The target was the cellobiose-specific IIA component of a PTS system from Eubacteriales: MEMNEMVIFGIISNAGNARGFAYEAIEAAEKSEFEKADALLKEGHEAIGEAHKFQTEMIHAEAQGNHIEFNIILVHAQDHLMTAMSELNMAEKFIKLYRKMEEKCGGSK

The starting design was a 90-residue minibinder: GIEELLRRLAEMVEALDAGDEPVDADEAVRLMREALEELRRNPDPRIPPEIVEEVIRRLEAFVDFQPWGENPLLRATGINSFIIQVRALS

The two are predicted to dock like this:
């Protein structure tokens, strides 16, 4: 009936982690620490992967007759994921921009 | 109906997860839009109508904006997020 609450918290937690990693990756790229930025972005994608596993678990349970009951926290969890996805994509673009600036402007320390 | 549309979307997620052939993004968008049309016609009557409409509007923007880009994991996650919310409202 409501094991979904644990899955929802798993989604919210991992989406929050992904967002944190996205912003940390941008900060690292701003300082020209591109290996660190790449590692942080990778951690962000790994956090999305964990949230995706919880989504799959919920969908598989629905297919087995455990209907997904509406609640606002479920919608909130999906909003977190959608925001995290957008922020990870933006972080990737910022890293590419900073890297190009470093290549063309001869890099500052 | 809505069950079949969501089943096909779930198959696309499984294909993305398996690393199979590229998922047709236009087909996914078409299926999502059809699912939202069906949801408007027959939502769960226990849910306040203004909440159903607000979630539908957010899902329409999500489908139109496609924030997942080209990343297969993000695409699969986005489709799953859509499936979960539509299931919850229907």
């Amino acid at each position: 009936m409501e094991m979904n609450e644990m899955v929802i918290f798993g989604i919210i937690s991992n989406a929050g982690n992904a967002r944190g990693f996205a912003y940390e990756a941008i900060e690292a790229a701003e300082k020209s620490e591109f290996e660190k930025a790449d590692a942080l972005l990778k951690e962000g994608h790994e956090a999305i992967g964990e949230a995706h596993k919880f989504q799959t678990e919920m969908i598989h349970a629905e297919a087995q007759g455990n209907h997904i009951e509406f609640n606002i926290i479920l919608v909130h969890a999906q909003d977190h994921l959608m925001t995290a996805m957008s922020e990870l994509n933006m972080a990737e673009k910022f890293i590419k921009l900073y890297r190009k600036m470093e290549e063309k402007c001869g890099g500052s320390k | 109906g809505i069950e079949e549309l969501l089943r096909r979307l779930a198959e696309m997620v499984e294909a993305l997860d398996a690393g199979d052939e590229p998922v047709d993004a236009d087909e996914a968008v078409r299926l999502m839009r059809e699912a939202l049309e069906e949801l408007r016609r027959n939502p769960d009557p226990r849910i306040p109508p203004e909440i159903v409409e607000e979630v539908i509007r957010r899902l329409e923007a999500f489908v139109d904006f496609q924030p997942w880009g080209e990343n297969p994991l993000l695409r699969a996650t986005g489709i799953n997020s859509f499936i979960i919310q539509v299931r919850a409202l229907s």

The site ran along the target's helical residues H45 to E62, through a loop containing I68 and F70, and on to helical residues L74 to N89. The binder met it mainly with helix 4, supported by helices 1 and 3 and nearby loops. All structures and outcomes here were computed, and remain plausible but untested predictions. Each round mutated the best design so far, called the parent. Residues belong to the binder unless identified as the target's.

## Round 1

V55M/I84L changed V55 in helix 3, which grazed target V75, and I84 in helix 4, which packed against target Q55, M58, I59, I68, L74 and Q78. Predicted affinity was about the same, and the parent was retained. M55 reached target F70 and V75, while L84 kept only target Q55, M58 and I59, so gain and loss may have cancelled.

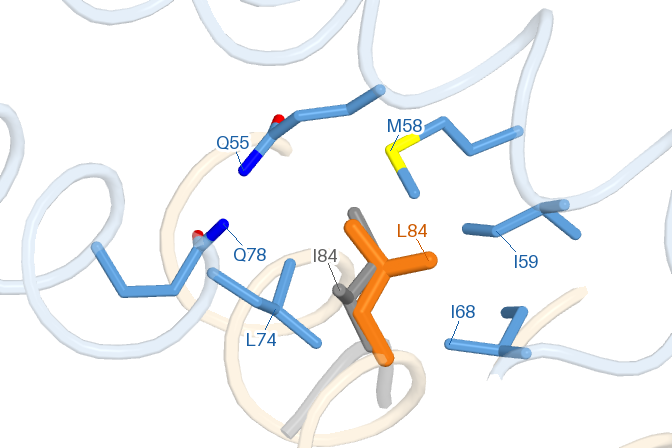
I84L beside target Q55, M58, I59, I68, L74 and Q78, with the old side chain gray, the new one orange and target residues blue. Throughout, dashed lines are the polar contacts of just the one model drawn; a bond that most other predictions lack is treated as absent in the text.

## Round 2

D17N/A76L altered two neighbours of target H52: D17 in helix 1 packed and hydrogen-bonded with it, and A76 in helix 4 brushed it. In this variant the modelled interaction was weakened. L76 packed against the histidine, but N17 lost the hydrogen bond, suggesting that a carboxylate was the better partner.

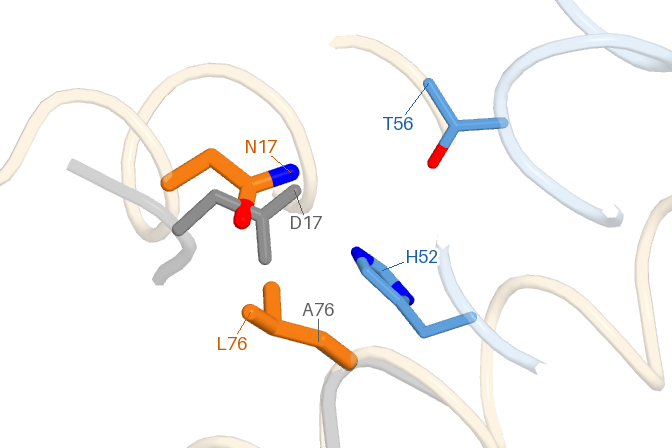
D17N/A76L with target H52 and T56.

## Round 3

R58G/S90I replaced R58 in helix 3, which formed a salt bridge with target D79, and the terminal S90, which had no lasting contact. With these substitutions, the design was predicted to bind much like the parent, which was kept. Neither new residue engaged the target. The bridge and some packing vanished, perhaps offset by new hydrogen bonds from E14 and N80 to target H60 and T56.

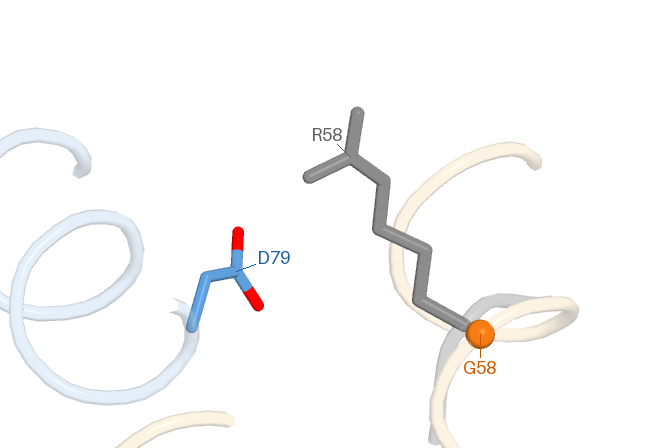
R58G with target D79.

## Round 4

G78P/S81N fell in helix 4, where G78 skimmed target M85 and S81 hydrogen-bonded to target Q78. Under these mutations, computed affinity fell. Both new residues packed against target M82, but the bond to target Q78 disappeared, as did P67's contacts with target S86 and N89. Proline, lacking an amide hydrogen, may have distorted the helix.

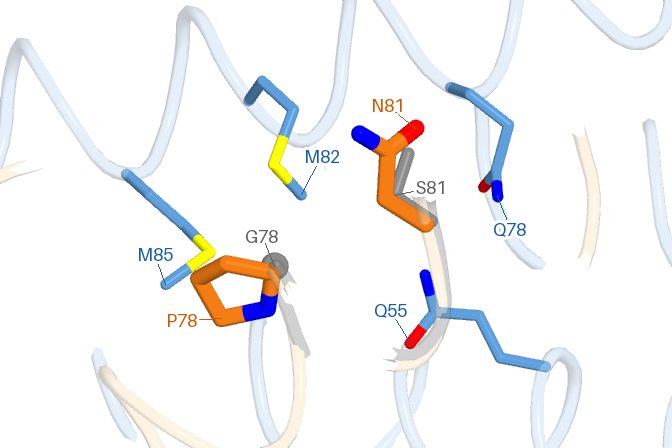
G78P/S81N with target Q55, Q78, M82 and M85.

## Round 5

V55E/I84G exchanged the lightly engaged V55 and the extensively packed I84. The pair was expected to weaken the complex. E55 made no stable contact, G84 only grazed target F70, and I47 and I51 left that ring. F65 gained packing elsewhere, but apparently too little to repay the emptied hydrophobic pocket.

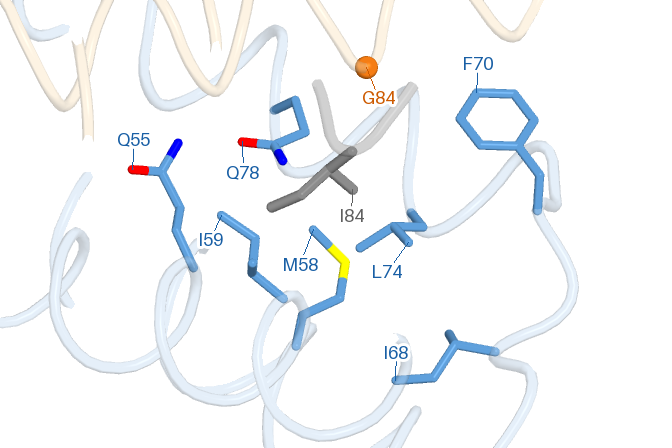
I84G with target Q55, M58, I59, I68, F70, L74 and Q78.

## Round 6

L73T/L74M/R87N spanned helix 4. L73 had covered target I48, G49 and H52; L74, target H45, I48 and M85; and R87, target E62 and I68. The prediction flagged a loss of affinity. M74 added target L88, but T73 made only glancing contact and N87 lost target I68. The two shortened side chains were the likelier cause.

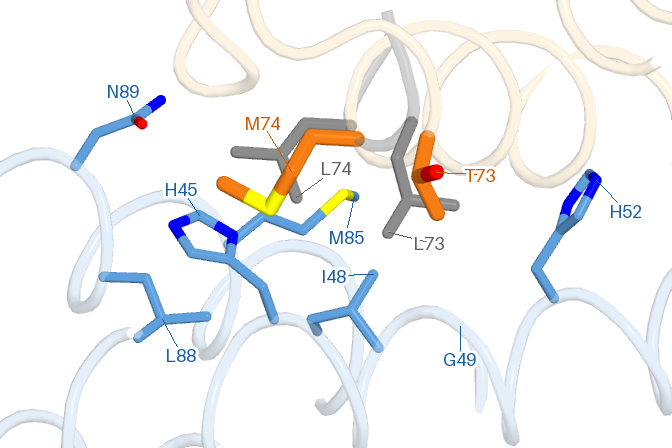
L73T/L74M with target H45, I48, G49, H52, M85 and L88.

## Round 7

S81I/R87K replaced the serine bonded to target Q78 and the arginine lying against target E62 and I68. The modelled interaction was strengthened, and this variant became the parent. I81 packed against target Q78, L81 and M82, while K87 added a salt bridge to target E62. Either nonpolar burial or charge pairing could have contributed.

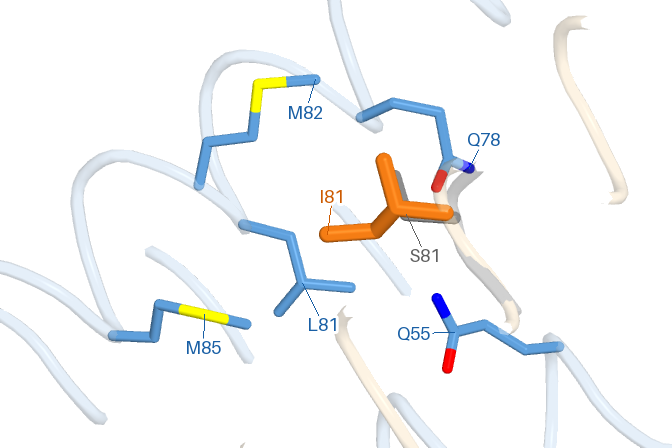
S81I with target Q55, Q78, L81, M82 and M85.

## Round 8

L74I/A76M changed the leucine against target H45, I48 and M85 and the alanine near target H52. The substitutions gave a weaker predicted binder. I74 lost target I48, and M76 packed against target H52 while D17 lost its hold there. A bulky residue at 76 may have crowded out the aspartate.

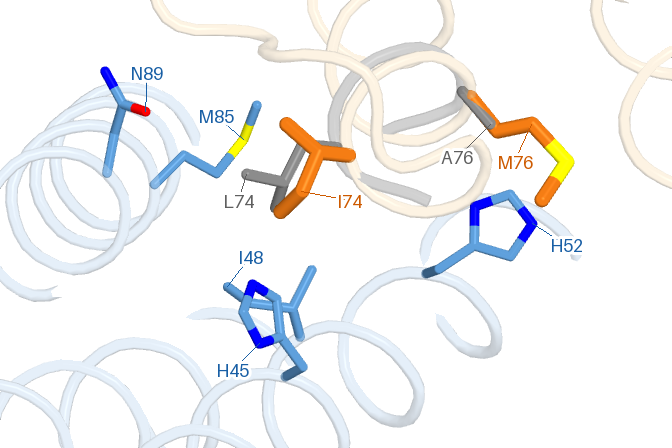
L74I/A76M with target H45, I48, H52 and M85.

## Round 9

I47D/L73S/I81L altered loop residue I47, which lay against target F70, L73 over target I48, G49 and H52, and the recently introduced I81. Computed affinity dropped sharply. L81 kept the isoleucine's partners, whereas D47 and S73 had no persistent contact, and I84 lost target M58 and I68. Making two hydrophobic contacts polar probably did most of the damage.

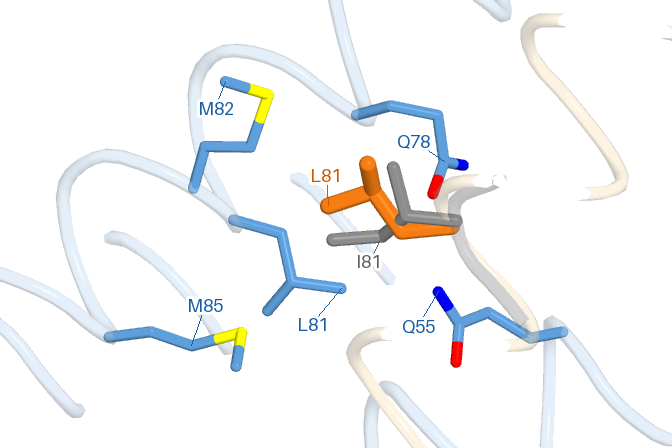
I81L with target Q55, Q78, L81, M82 and M85.

## Round 10

D17G/L59D/F65T replaced the aspartate bonded to target H52 and two helix 3 residues that grazed target M82 and S86, respectively. These changes were expected to loosen the complex. G17 and T65 lost contact, D59 remained marginal, and I47 and I51 left target F70. Besides the lost hydrogen bond, a charge at 59 may have disturbed the binder's own packing.

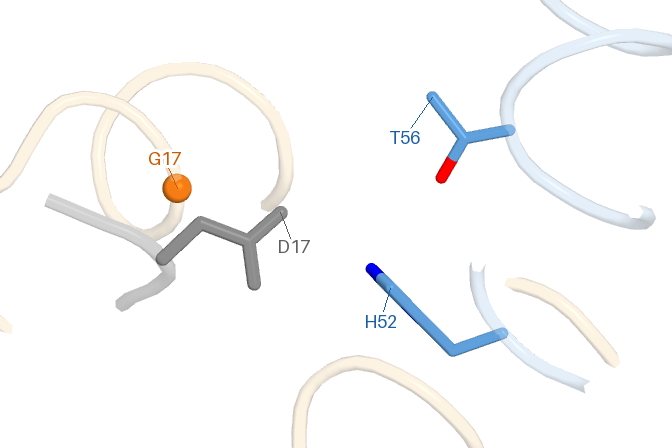
D17G with target H52 and T56.

## Round 11

F62W/L73T enlarged F62 in helix 3, which packed against target M82 and M85, and shortened the leucine over target I48, G49 and H52. The pair was flagged for lower predicted affinity. W62 kept both methionines, but T73 merely brushed target I48, again suggesting that this position needed leucine's reach.

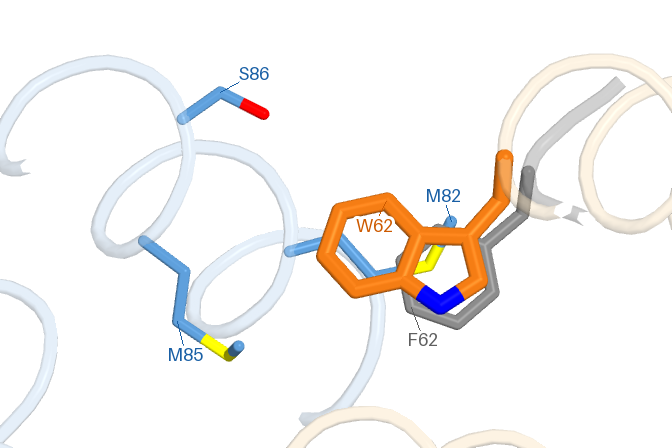
F62W with target M82, M85 and S86.

## Round 12

T77L/A88M lay in helix 4. T77 packed against target I48, L81 and M85, with a backbone hydrogen bond to target Q55, and A88 just reached target I68, E69, F70 and L74. The variant's computed interaction was stronger, and it was carried forward. L77 lay against target I48, H52 and M85, and M88 against target I68, F70, L74 and V75. Both plausibly buried more nonpolar surface.

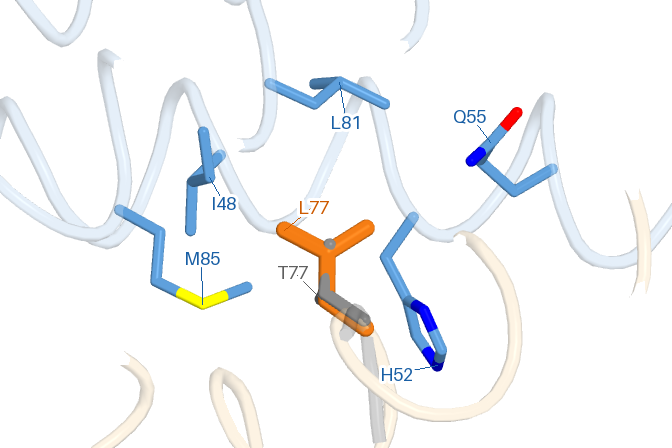
T77L with target I48, H52, Q55, L81 and M85.

## Round 13

K87R/M88A reverted the lysine paired with target E62 and the methionine beside the target loop. With both swapped back, the design was a weaker binder in the model. R87 preserved the lysine's contacts, including the salt bridge, whereas A88 retained only target F70. Lost methionine packing was the more likely explanation.

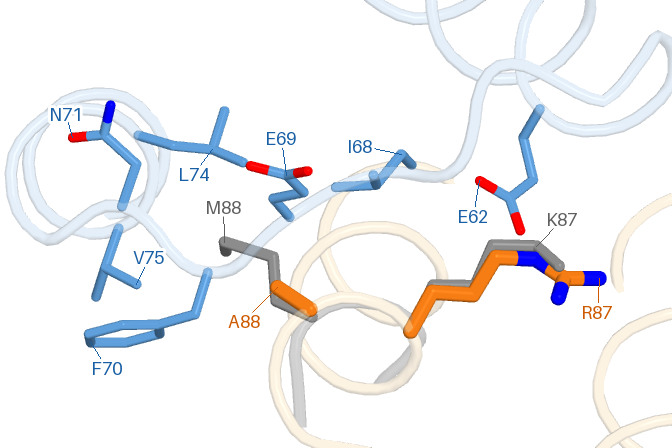
K87R/M88A with target E62, I68, F70, L74 and V75.

## Round 14

L77I/M88F changed L77, against target I48, H52 and M85, and M88, against target I68, F70, L74 and V75. Predicted affinity moved downward. Both new residues kept those partners and added others, so their own contacts did not explain the result. I47 and I51 lost target F70, however, perhaps displaced by the rigid F88 ring.

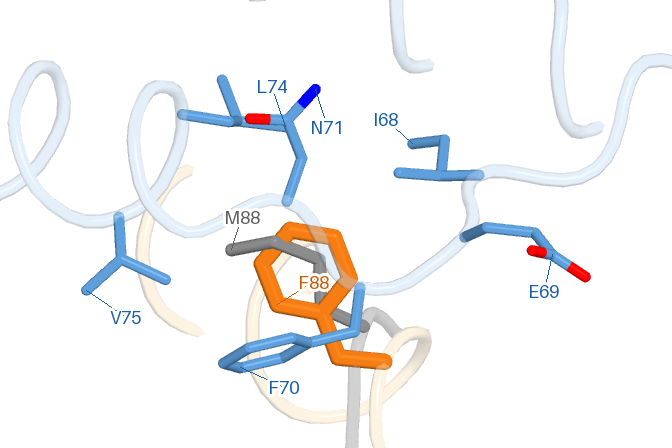
M88F with target I68, E69, F70, L74 and V75.

## Round 15

A76S/M88I altered the alanine near target H52 and, again, the methionine beside the target loop. The pair was expected to weaken binding. S76 stayed peripheral, I88 fell short of target V75, and I84 lost target I68. A shorter, branched side chain seemed to fit this recess less well.

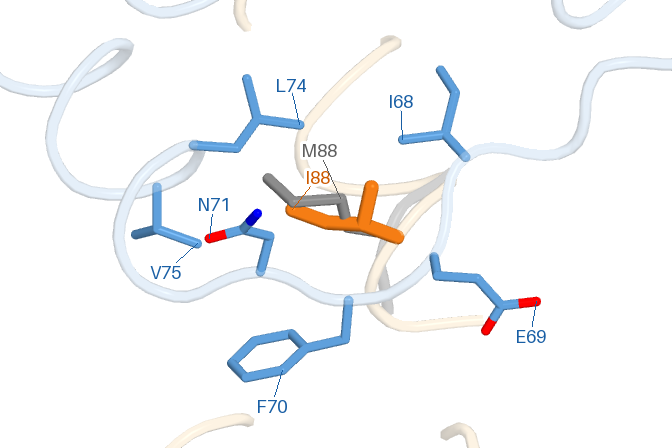
M88I with target I68, F70, L74 and V75.

## Round 16

N80Q/Q85M replaced two helix 4 amides: N80, which hydrogen-bonded to target T56 and touched target I59, and Q85, which rested on target Q78. The model flagged an affinity gain, making this the parent. Q80 kept those contacts and reached target H52 and Q55, while M85 added target V75. Extra length at 80 and greater hydrophobicity at 85 may both have helped.

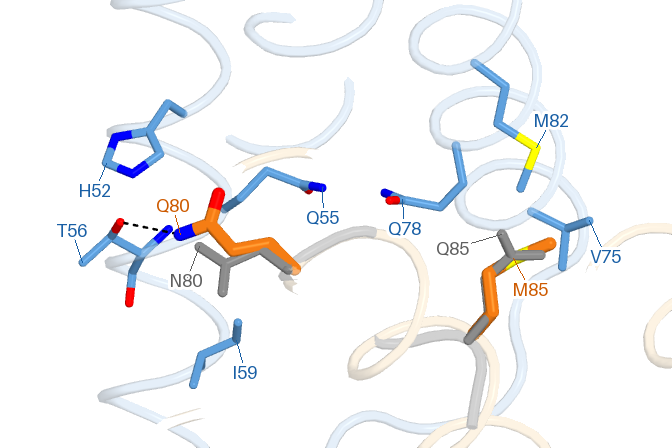
N80Q/Q85M with target H52, Q55, T56, I59, V75 and Q78.

## Round 17

G78Y/I84L changed the glycine near target M85 and the isoleucine in its broad pocket. The modelled interaction was greatly weakened. Y78 packed against target M85 as F62, P67 and W68 lost it, and L84 gave up target I68, L74 and Q78. Because I84L had been tolerated alongside V55M, crowding by tyrosine seemed likely, although the leucine may also have contributed.

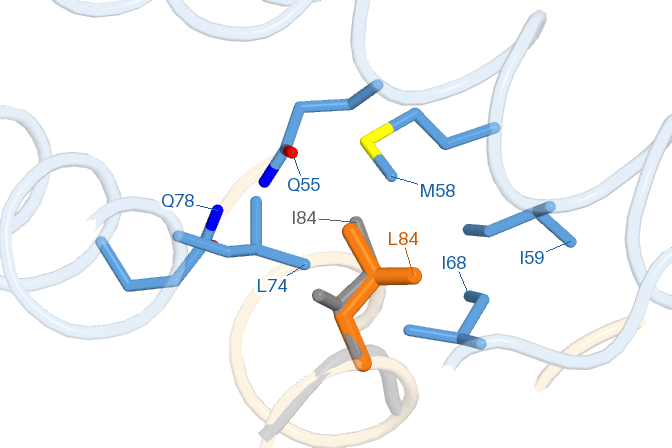
I84L with target Q55, M58, I59, I68, L74 and Q78.

## Round 18

I56L/N71D/L74M changed I56 in helix 3, which had no stable target contact, loop residue N71, which grazed target H45, and L74, by then packed against target I48 and M85. The substitutions produced a stronger predicted binder and were kept. Neither L56 nor D71 engaged the target, while M74 extended to target H45 and L88. Methionine's reach was the most direct explanation, its benefit perhaps masked by the accompanying mutations in round 6.

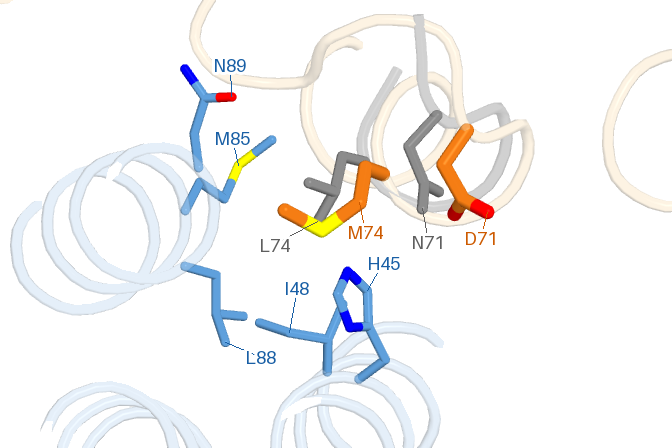
N71D/L74M with target H45, I48, M85, L88 and N89.

## The resulting design

The best design carried I56L/N71D/L74M/T77L/N80Q/S81I/Q85M/R87K/A88M: GIEELLRRLAEMVEALDAGDEPVDADEAVRLMREALEELRRNPDPRIPPEIVEEVLRRLEAFVDFQPWGEDPLMRALGIQIFIIMVKMLS

It was predicted, with a confidently modelled interface, to bind far better than the starting design.

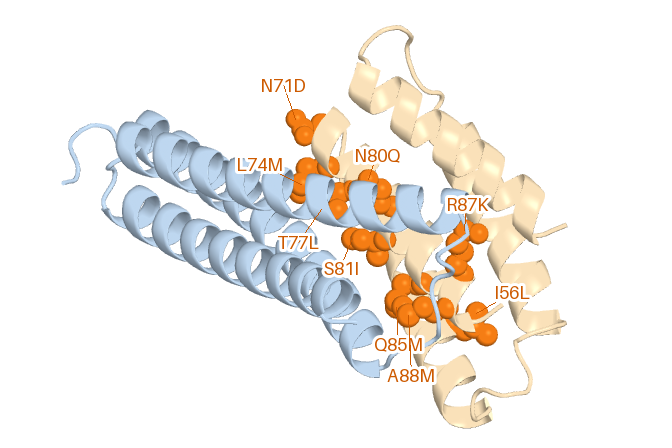
The final complex, with the target pale blue, the binder pale orange and side chains that differ from the start as orange spheres.

## What the target wanted

Since mutations always came in groups, individual preferences remained inferences. The predictions favored a largely hydrophobic face on helix 4: L73, M74 and L77 around target I48; I81 against target L81 and M82; I84 among target M58, I59, I68 and L74; and flexible methionines at 85 and 88 reaching target V75. I47 and I51 supported this face at target F70, as did an aromatic residue at 62 against target M82 and M85.

Polar residues were favored at the margins: aspartate at 17 for target H52, glutamine at 80 for target T56, and a positive charge at 87 for target E62. The salt bridge from R58 appeared dispensable. The predictions argued against small or polar replacements at 47, 73 and 84, bulk at 76, proline or tyrosine at 78, and shorter or aromatic side chains at 88. Added contacts tended to be favored when they filled open nonpolar space without dislodging their neighbours.